How do you cover an oily strip on a helical surface while satisfying the charges around it? That is the problem posed by this site on an ANTAR domain-containing protein from Lentzea. Methionine and leucines fill the middle, with glutamates toward one end and arginines toward the other.

The target sequence: MATELDEPSSRQQRAIALEKLDNAVCTALAGIDEDEARRGLQEALAGCSAVHASVSPQVMGCVEAAGEHLRYGERMEARMLLTLAHRLLSRVSRPMAVPAPSTPGDVVLGR

The starting design, a 93-residue minibinder: SKAKKYLKKIKKLDGDKAKELEKLIERFEKVAEELKAAAKSDSKESKKKRKKLIKELRKIRRQIFEMLFELIEKYPDEEDLLISALLKYAPAV

At the outset, the binder's third and fourth helices lay F65, F69, I72, I83 and L86 across a strip formed by target M80, L81, L84 and L88. Each variant is compared with the template, meaning the best design so far. All structures and outcomes here are computed rather than measured.

Is the R58K, R61Y, D80Q, A92W variant predicted to bind more tightly or more loosely than the template? Prediction: far more loosely. In the template, binder R58 and D80 form salt bridges with target E74 and R91, while A92, in the binder's tail, rests against target E68 and Y72. The variant finds no reliable placement, so the cost of removing charges cannot be separated from that of adding large rings.

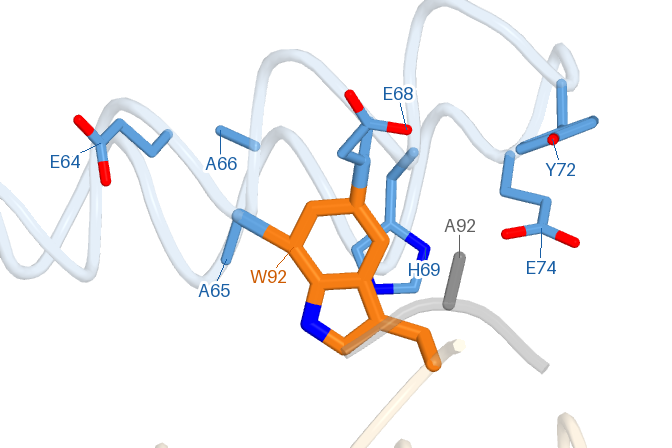
A92W near target E68, H69 and Y72, with the old side chain in gray, the new one in orange and target residues in blue. Only one of the repeated predictions is pictured each time, with dashes for its possible hydrogen bonds; the text counts only contacts that most of the models share.

Where does the K49L variant stand relative to the template? Prediction: level with it. This position on the binder's third helix makes no lasting contact with the target as either lysine or leucine, which probably explains the indifference. The mutation is not kept.

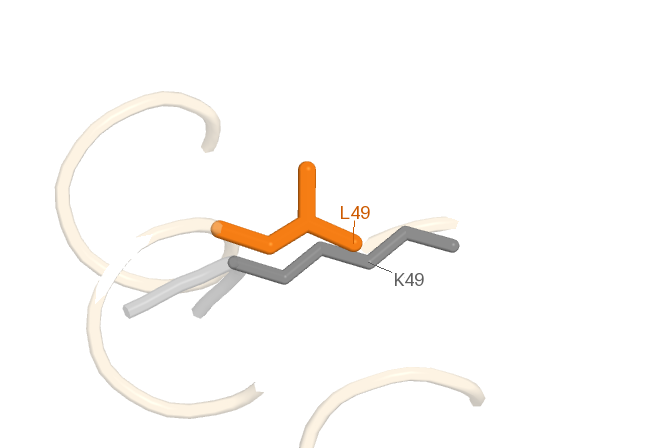
K49L, with no target residue close enough to be drawn.

What is the expected affinity change for I72V, E73Q, I83T and A90P together? Prediction: a decrease. Binder V72 still meets target L84, but Q73 gives up the salt bridge to target R87. Threonine at 83 only grazes the surface, and proline at 90 loses a backbone hydrogen bond to target H69. Binder P91 gains packing, while hydrogen bonds to target Q58 disappear. Any of these losses could contribute.

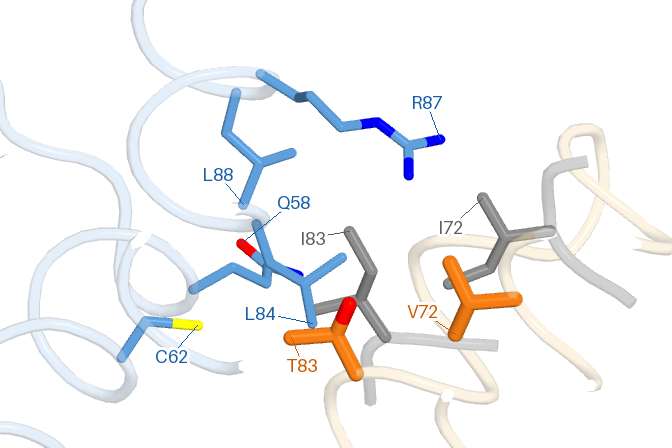
I83T and I72V near target Q58, L84 and L88.

After F69K, I83W and P91Q, is the binder expected to hold on more or less avidly? Prediction: much less avidly. Binder F69 covers target M80, T83 and L84, whereas lysine reaches only M80. The binder shifts, its new W83 occupies that patch, and salt bridges to target R87 and R91 break. Position 91 stays marginal. A charge and a bulky ring arriving together may be more than the oily center can accommodate.

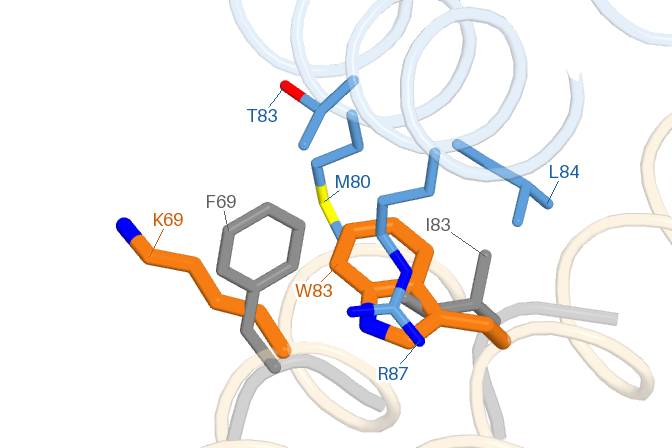
I83W and F69K near target M80, T83 and L84, with the old binder laid onto the new pose.

Is the combination R61K, F65N, F69L and L87A harmful or helpful to the complex? Prediction: very harmful. In the template, binder F65 and F69 cover the area around target M80, and L87 lies against target Q58, G61 and C62. All three shrink, one turns polar, and no convincing complex emerges. Lost hydrophobic coverage is a plausible cause.

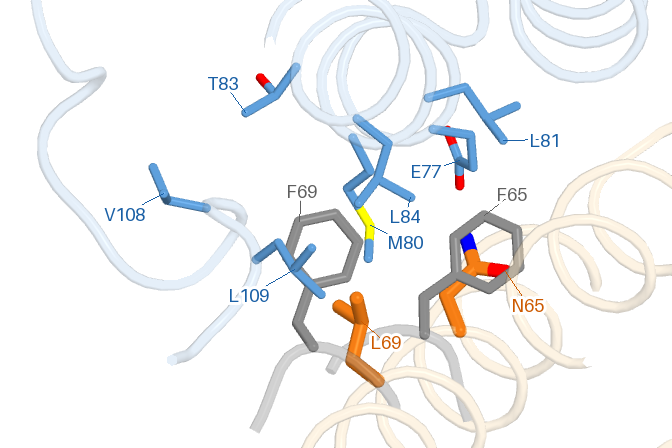
F69L and F65N near target M80, L81 and L84.

Does R58S make the modelled binding tighter or looser? Prediction: tighter. The arginine's salt bridge to target E74 gives way to a serine hydrogen bond with target E77. Binder R61, a helical turn away, now packs against E77 and forms a salt bridge with it, and binder A92 gains contact with target H69. The shorter side chain may leave R61 room to engage the acidic rim. This variant becomes the template.

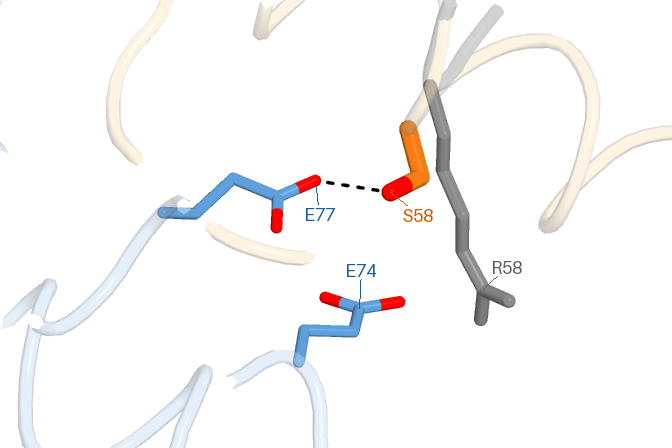
R58S beside target E74 and E77.

Where do R62H, F65S and A92L leave the binder relative to the template? Prediction: far behind. Binder R62 and F65 together cover target M76, E77, M80 and L81, a surface that histidine and serine scarcely reach. The hydrogen bond from binder S58 also goes. L92 settles against target A65, E68 and H69, but apparently cannot offset the third helix's losses.

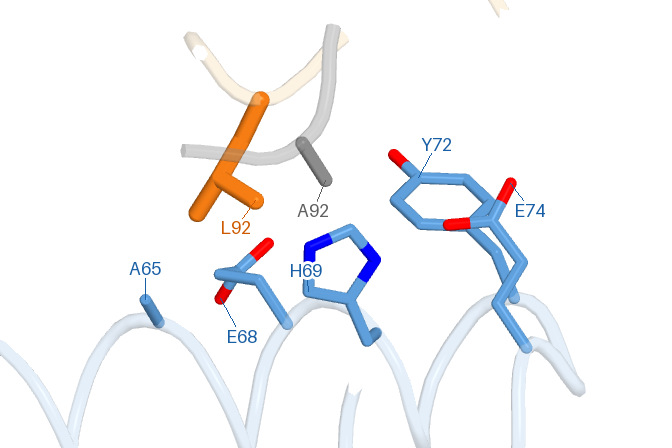
A92L near target A65, E68, H69 and Y72.

What affinity change is expected from R62Q, K74E and I83T? Prediction: an increase. Glutamine at 62 preserves the packing against target M76 and E77 and adds a hydrogen bond to E77, a natural partner for an amide. Binder T83 keeps target Q58 and L84 but lets go of L88, while binder position 74 stays off the interface. The new hydrogen bond is an appealing explanation, though it is not tested alone. All three mutations enter the template.

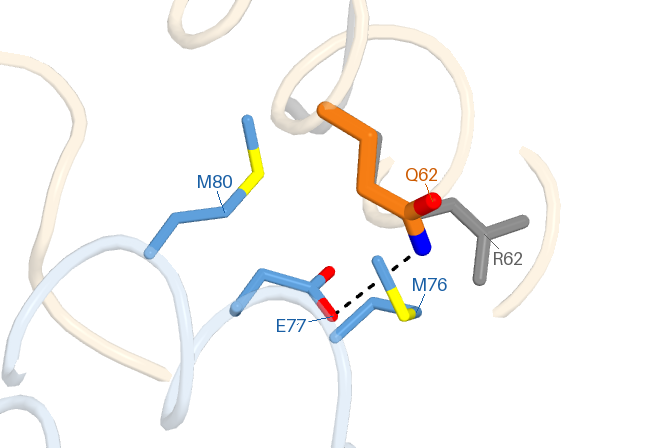
R62Q beside target M76, E77 and M80.

With R61Y, Q62T, E79R and S84T, is modelled binding more or less avid? Prediction: far less avid. The replaced binder residues all make polar links: R61 and Q62 to target E77, E79 to target R87 and R91, and S84 to target Q58. The variant has no dependable binding geometry, perhaps because it disturbs the acidic rim while pointing a positive charge at the basic one.

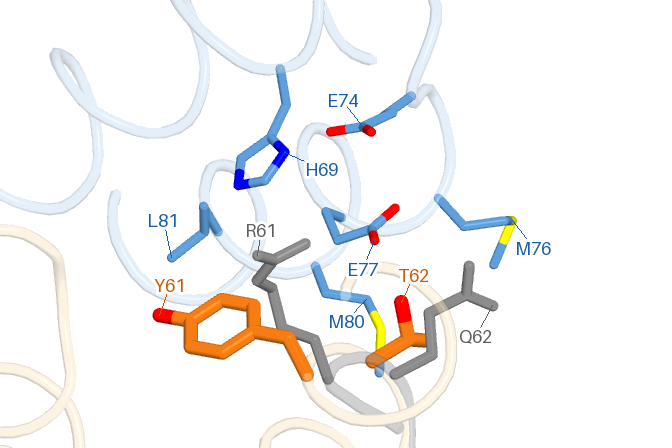
R61Y and Q62T near target H69, M76 and E77, with the variant laid onto the earlier design's pose.

Do Q62I, F65Y, E73K and L87N help or harm the complex? Prediction: they harm it. The binder docks differently. Its position 62 moves from target M76 and E77 to M80, L81 and L84, and its Y65 travels toward target Q58 and L88. Lysine at 73 loses the bridge to target R87, and asparagine at 87 trades leucine's packing for a backbone hydrogen bond to target Q58. New contacts need not add up to a better fit.

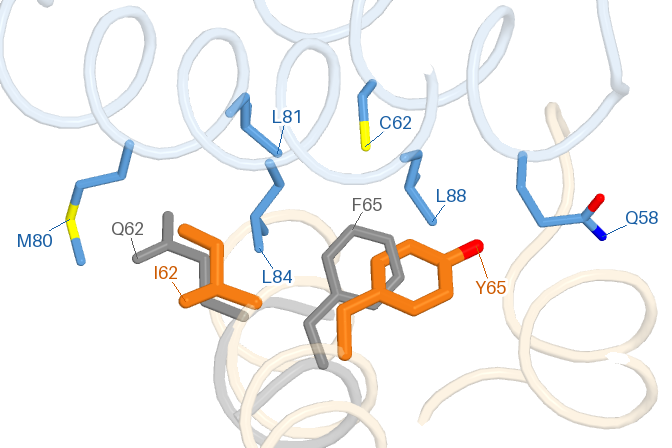
F65Y and Q62I near target Q58, M80, L84 and L88, with the old binder laid onto the new pose.

Is the I72W variant expected to bind more tightly or more loosely? Prediction: much more loosely. Isoleucine only brushes target L84 and R87, and tryptophan packs against both. Yet binder E79 loses its bridge to R87, and binder D80 and S84 lose their hydrogen bonds to target Q58. The large ring seems to act as a wedge, gaining local contact at the fourth helix's expense.

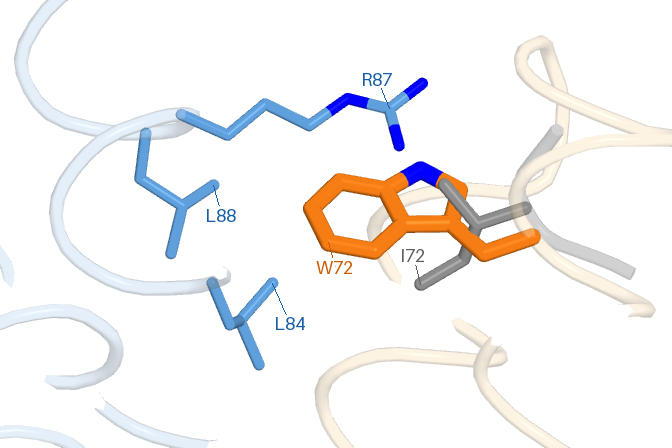
I72W beside target L84, R87 and L88.

How does the F65M, S84D, P91S variant compare with the template? Prediction: it falls behind. Binder M65 covers target E77, M80 and L81 as phenylalanine does, D84 keeps the hydrogen bond to target Q58, and S91 loses only a glancing touch. Elsewhere, binder R61 gains a bridge to target E74, but binder S58 and E73 lose their polar links. The mutated residues' own contacts do little to explain the decline.

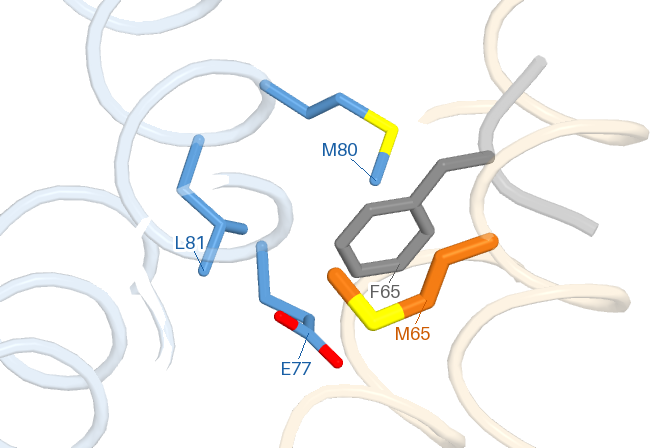
F65M against target E77, M80 and L81.

What should happen to predicted affinity with E73F, D80T, S84Y and L87H? Prediction: a large decrease. Binder E73 and D80 lose the charges that pair with target R87 and R91, while rings replace S84 and L87 near target Q58. No trustworthy arrangement results. Crowding and lost charge pairing are both possible causes.

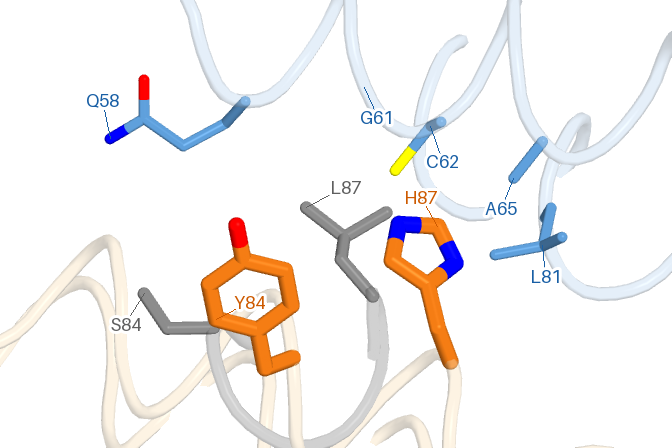
L87H and S84Y near target Q58, G61 and C62.

After F65M, F69L, S84D and A92P, is binding expected to be more or less avid? Prediction: more avid, it seems. Binder M65 and L69 cover the same target residues as the phenylalanines they replace. D84 adds packing to its hydrogen bond with target Q58, and P92 exchanges target Y72 for A65 while keeping E68 and H69. Binder R61 gains a bridge to target E74, although a few contacts elsewhere fade.

F65M and S84D fare worse alongside P91S, so the difference presumably lies in leucine's fit, a stiffer tail with two prolines, or both. All four mutations join the template.

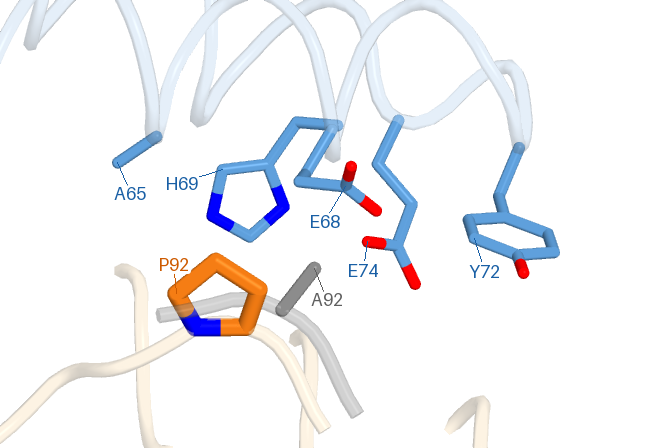
A92P beside target A65, E68 and H69.

Are R27K, E73A and E79A harmful or helpful? Prediction: neither; they are roughly neutral. Binder position 27 is away from the interface, but the alanines erase salt bridges to target R87 and R91 and the packing against L88. Those bridges may be worth little, as is common where water competes for charged groups. The template stays as it is.

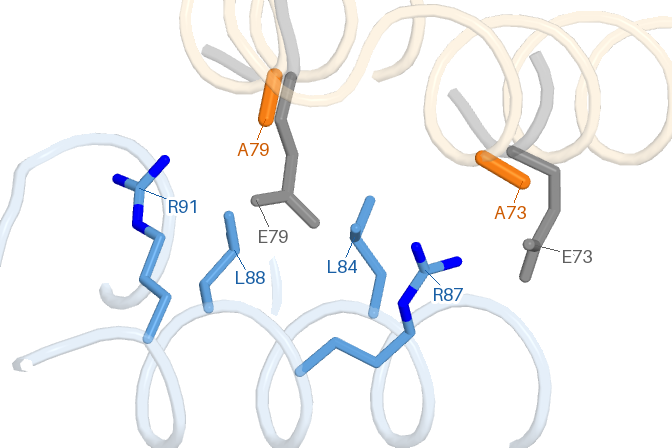
E79A and E73A near target R87, L88 and R91.

Does E79M tighten or loosen the modelled binding? Prediction: neither; it binds about as well. Methionine keeps the contact with target L88 but cannot form glutamate's bridges to target R87 and R91. Tested alone, this charge looks dispensable, though the mutation is not carried forward.

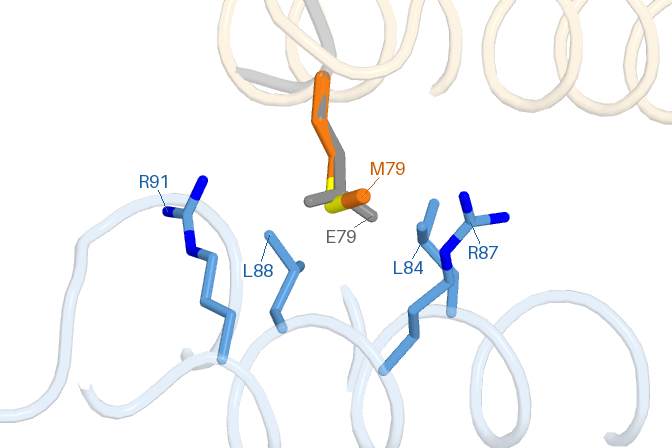
E79M near target R87, L88 and R91.

Where does the Q62N, E79H, L86R, L87Q variant stand? Prediction: far behind the template. It shortens binder Q62, which lies across target M76, E77 and M80, and removes the acid at 79. It also puts a charge near target L81 and L84 and an amide where leucine meets target G61 and C62. No clear docking survives, plausibly because polar groups are costly to bury there.

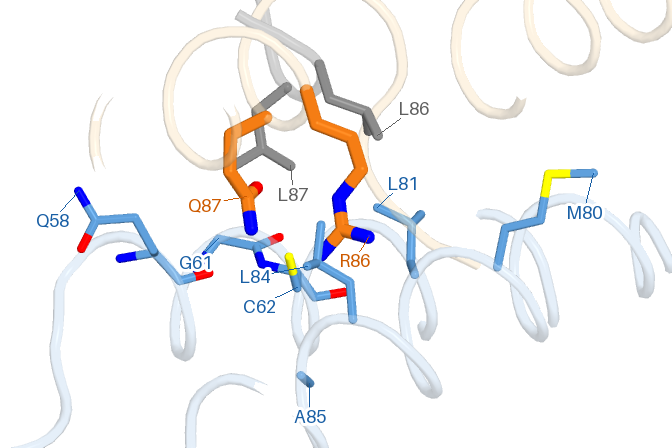
L87Q and L86R near target G61, C62, L81 and L84, with the variant laid onto the earlier design's pose.

What is the expected affinity change for R61N? Prediction: a large decrease. Binder R61 rests against target H69 and bridges both E74 and E77. Asparagine, short and neutral, holds none of them, and binder S58 loses its hydrogen bond to E77 too. This single mutation suggests that the acidic rim needs arginine's reach, its charge or both.

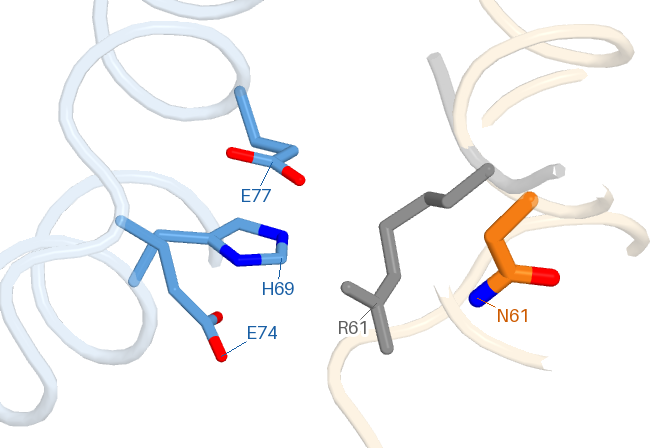
R61N near target H69, E74 and E77.

After M65Q, E66M, E73H and D80G, is the binder predicted to bind more or less avidly? Prediction: much less avidly. An amide replaces the methionine covering target M80 and L81, and acids paired with target R87 and R91 disappear. Binder E66 has little contact to lose, but glycine at 80 may loosen the fourth helix. Without a credible bound structure, the blame cannot be divided.

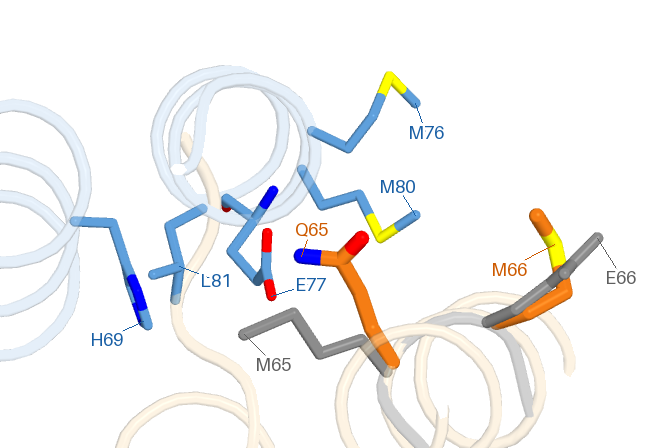
M65Q and E66M near target E77, M80 and L81, with the variant laid onto the earlier design's pose.

The best design overall carries R58S, R62Q, F65M, F69L, K74E, I83T, S84D and A92P. It is predicted to bind far better than the starting design, with a confidently modelled interface.

Its sequence: SKAKKYLKKIKKLDGDKAKELEKLIERFEKVAEELKAAAKSDSKESKKKRKKLIKELSKIRQQIMEMLLELIEEYPDEEDLLTDALLKYAPPV

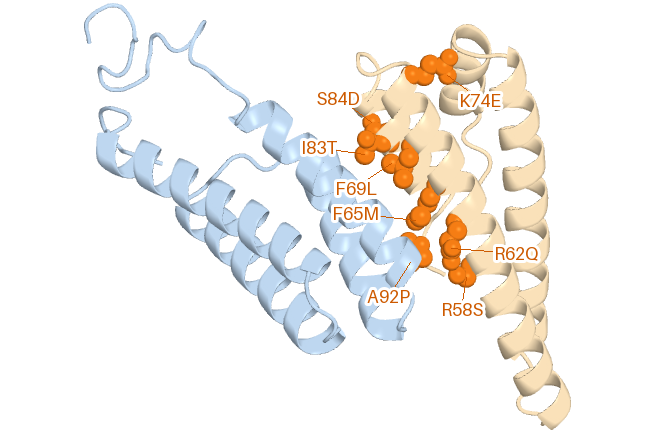
The final complex, with the target in pale blue, the binder in pale orange and side chains that differ from the start as orange spheres.

So what does this target want? At the acidic rim, the predictions favor arginine at binder position 61, reaching target E74 and E77, flanked by a small serine at 58 and glutamine at 62. Over target M80, L81 and L84, they favor nonpolar side chains of moderate size: methionine at 65, leucine at 69 and isoleucine at 72.

On the fourth helix, the favored design surrounds target Q58 with binder D80, T83 and D84 and sets L87 against target G61 and C62. In the tail, P92 meets target A65, E68 and H69. Every variant that replaces binder D80 or L87 fares worse, though always with other mutations present. The salt bridges from binder E73 and E79 appear optional.

The predictions argue against shortening and neutralizing binder position 61 or wedging a large ring into 72. Less directly, since the evidence comes from combined mutations, they also discourage polar or charged side chains at binder positions 65, 69 and 87.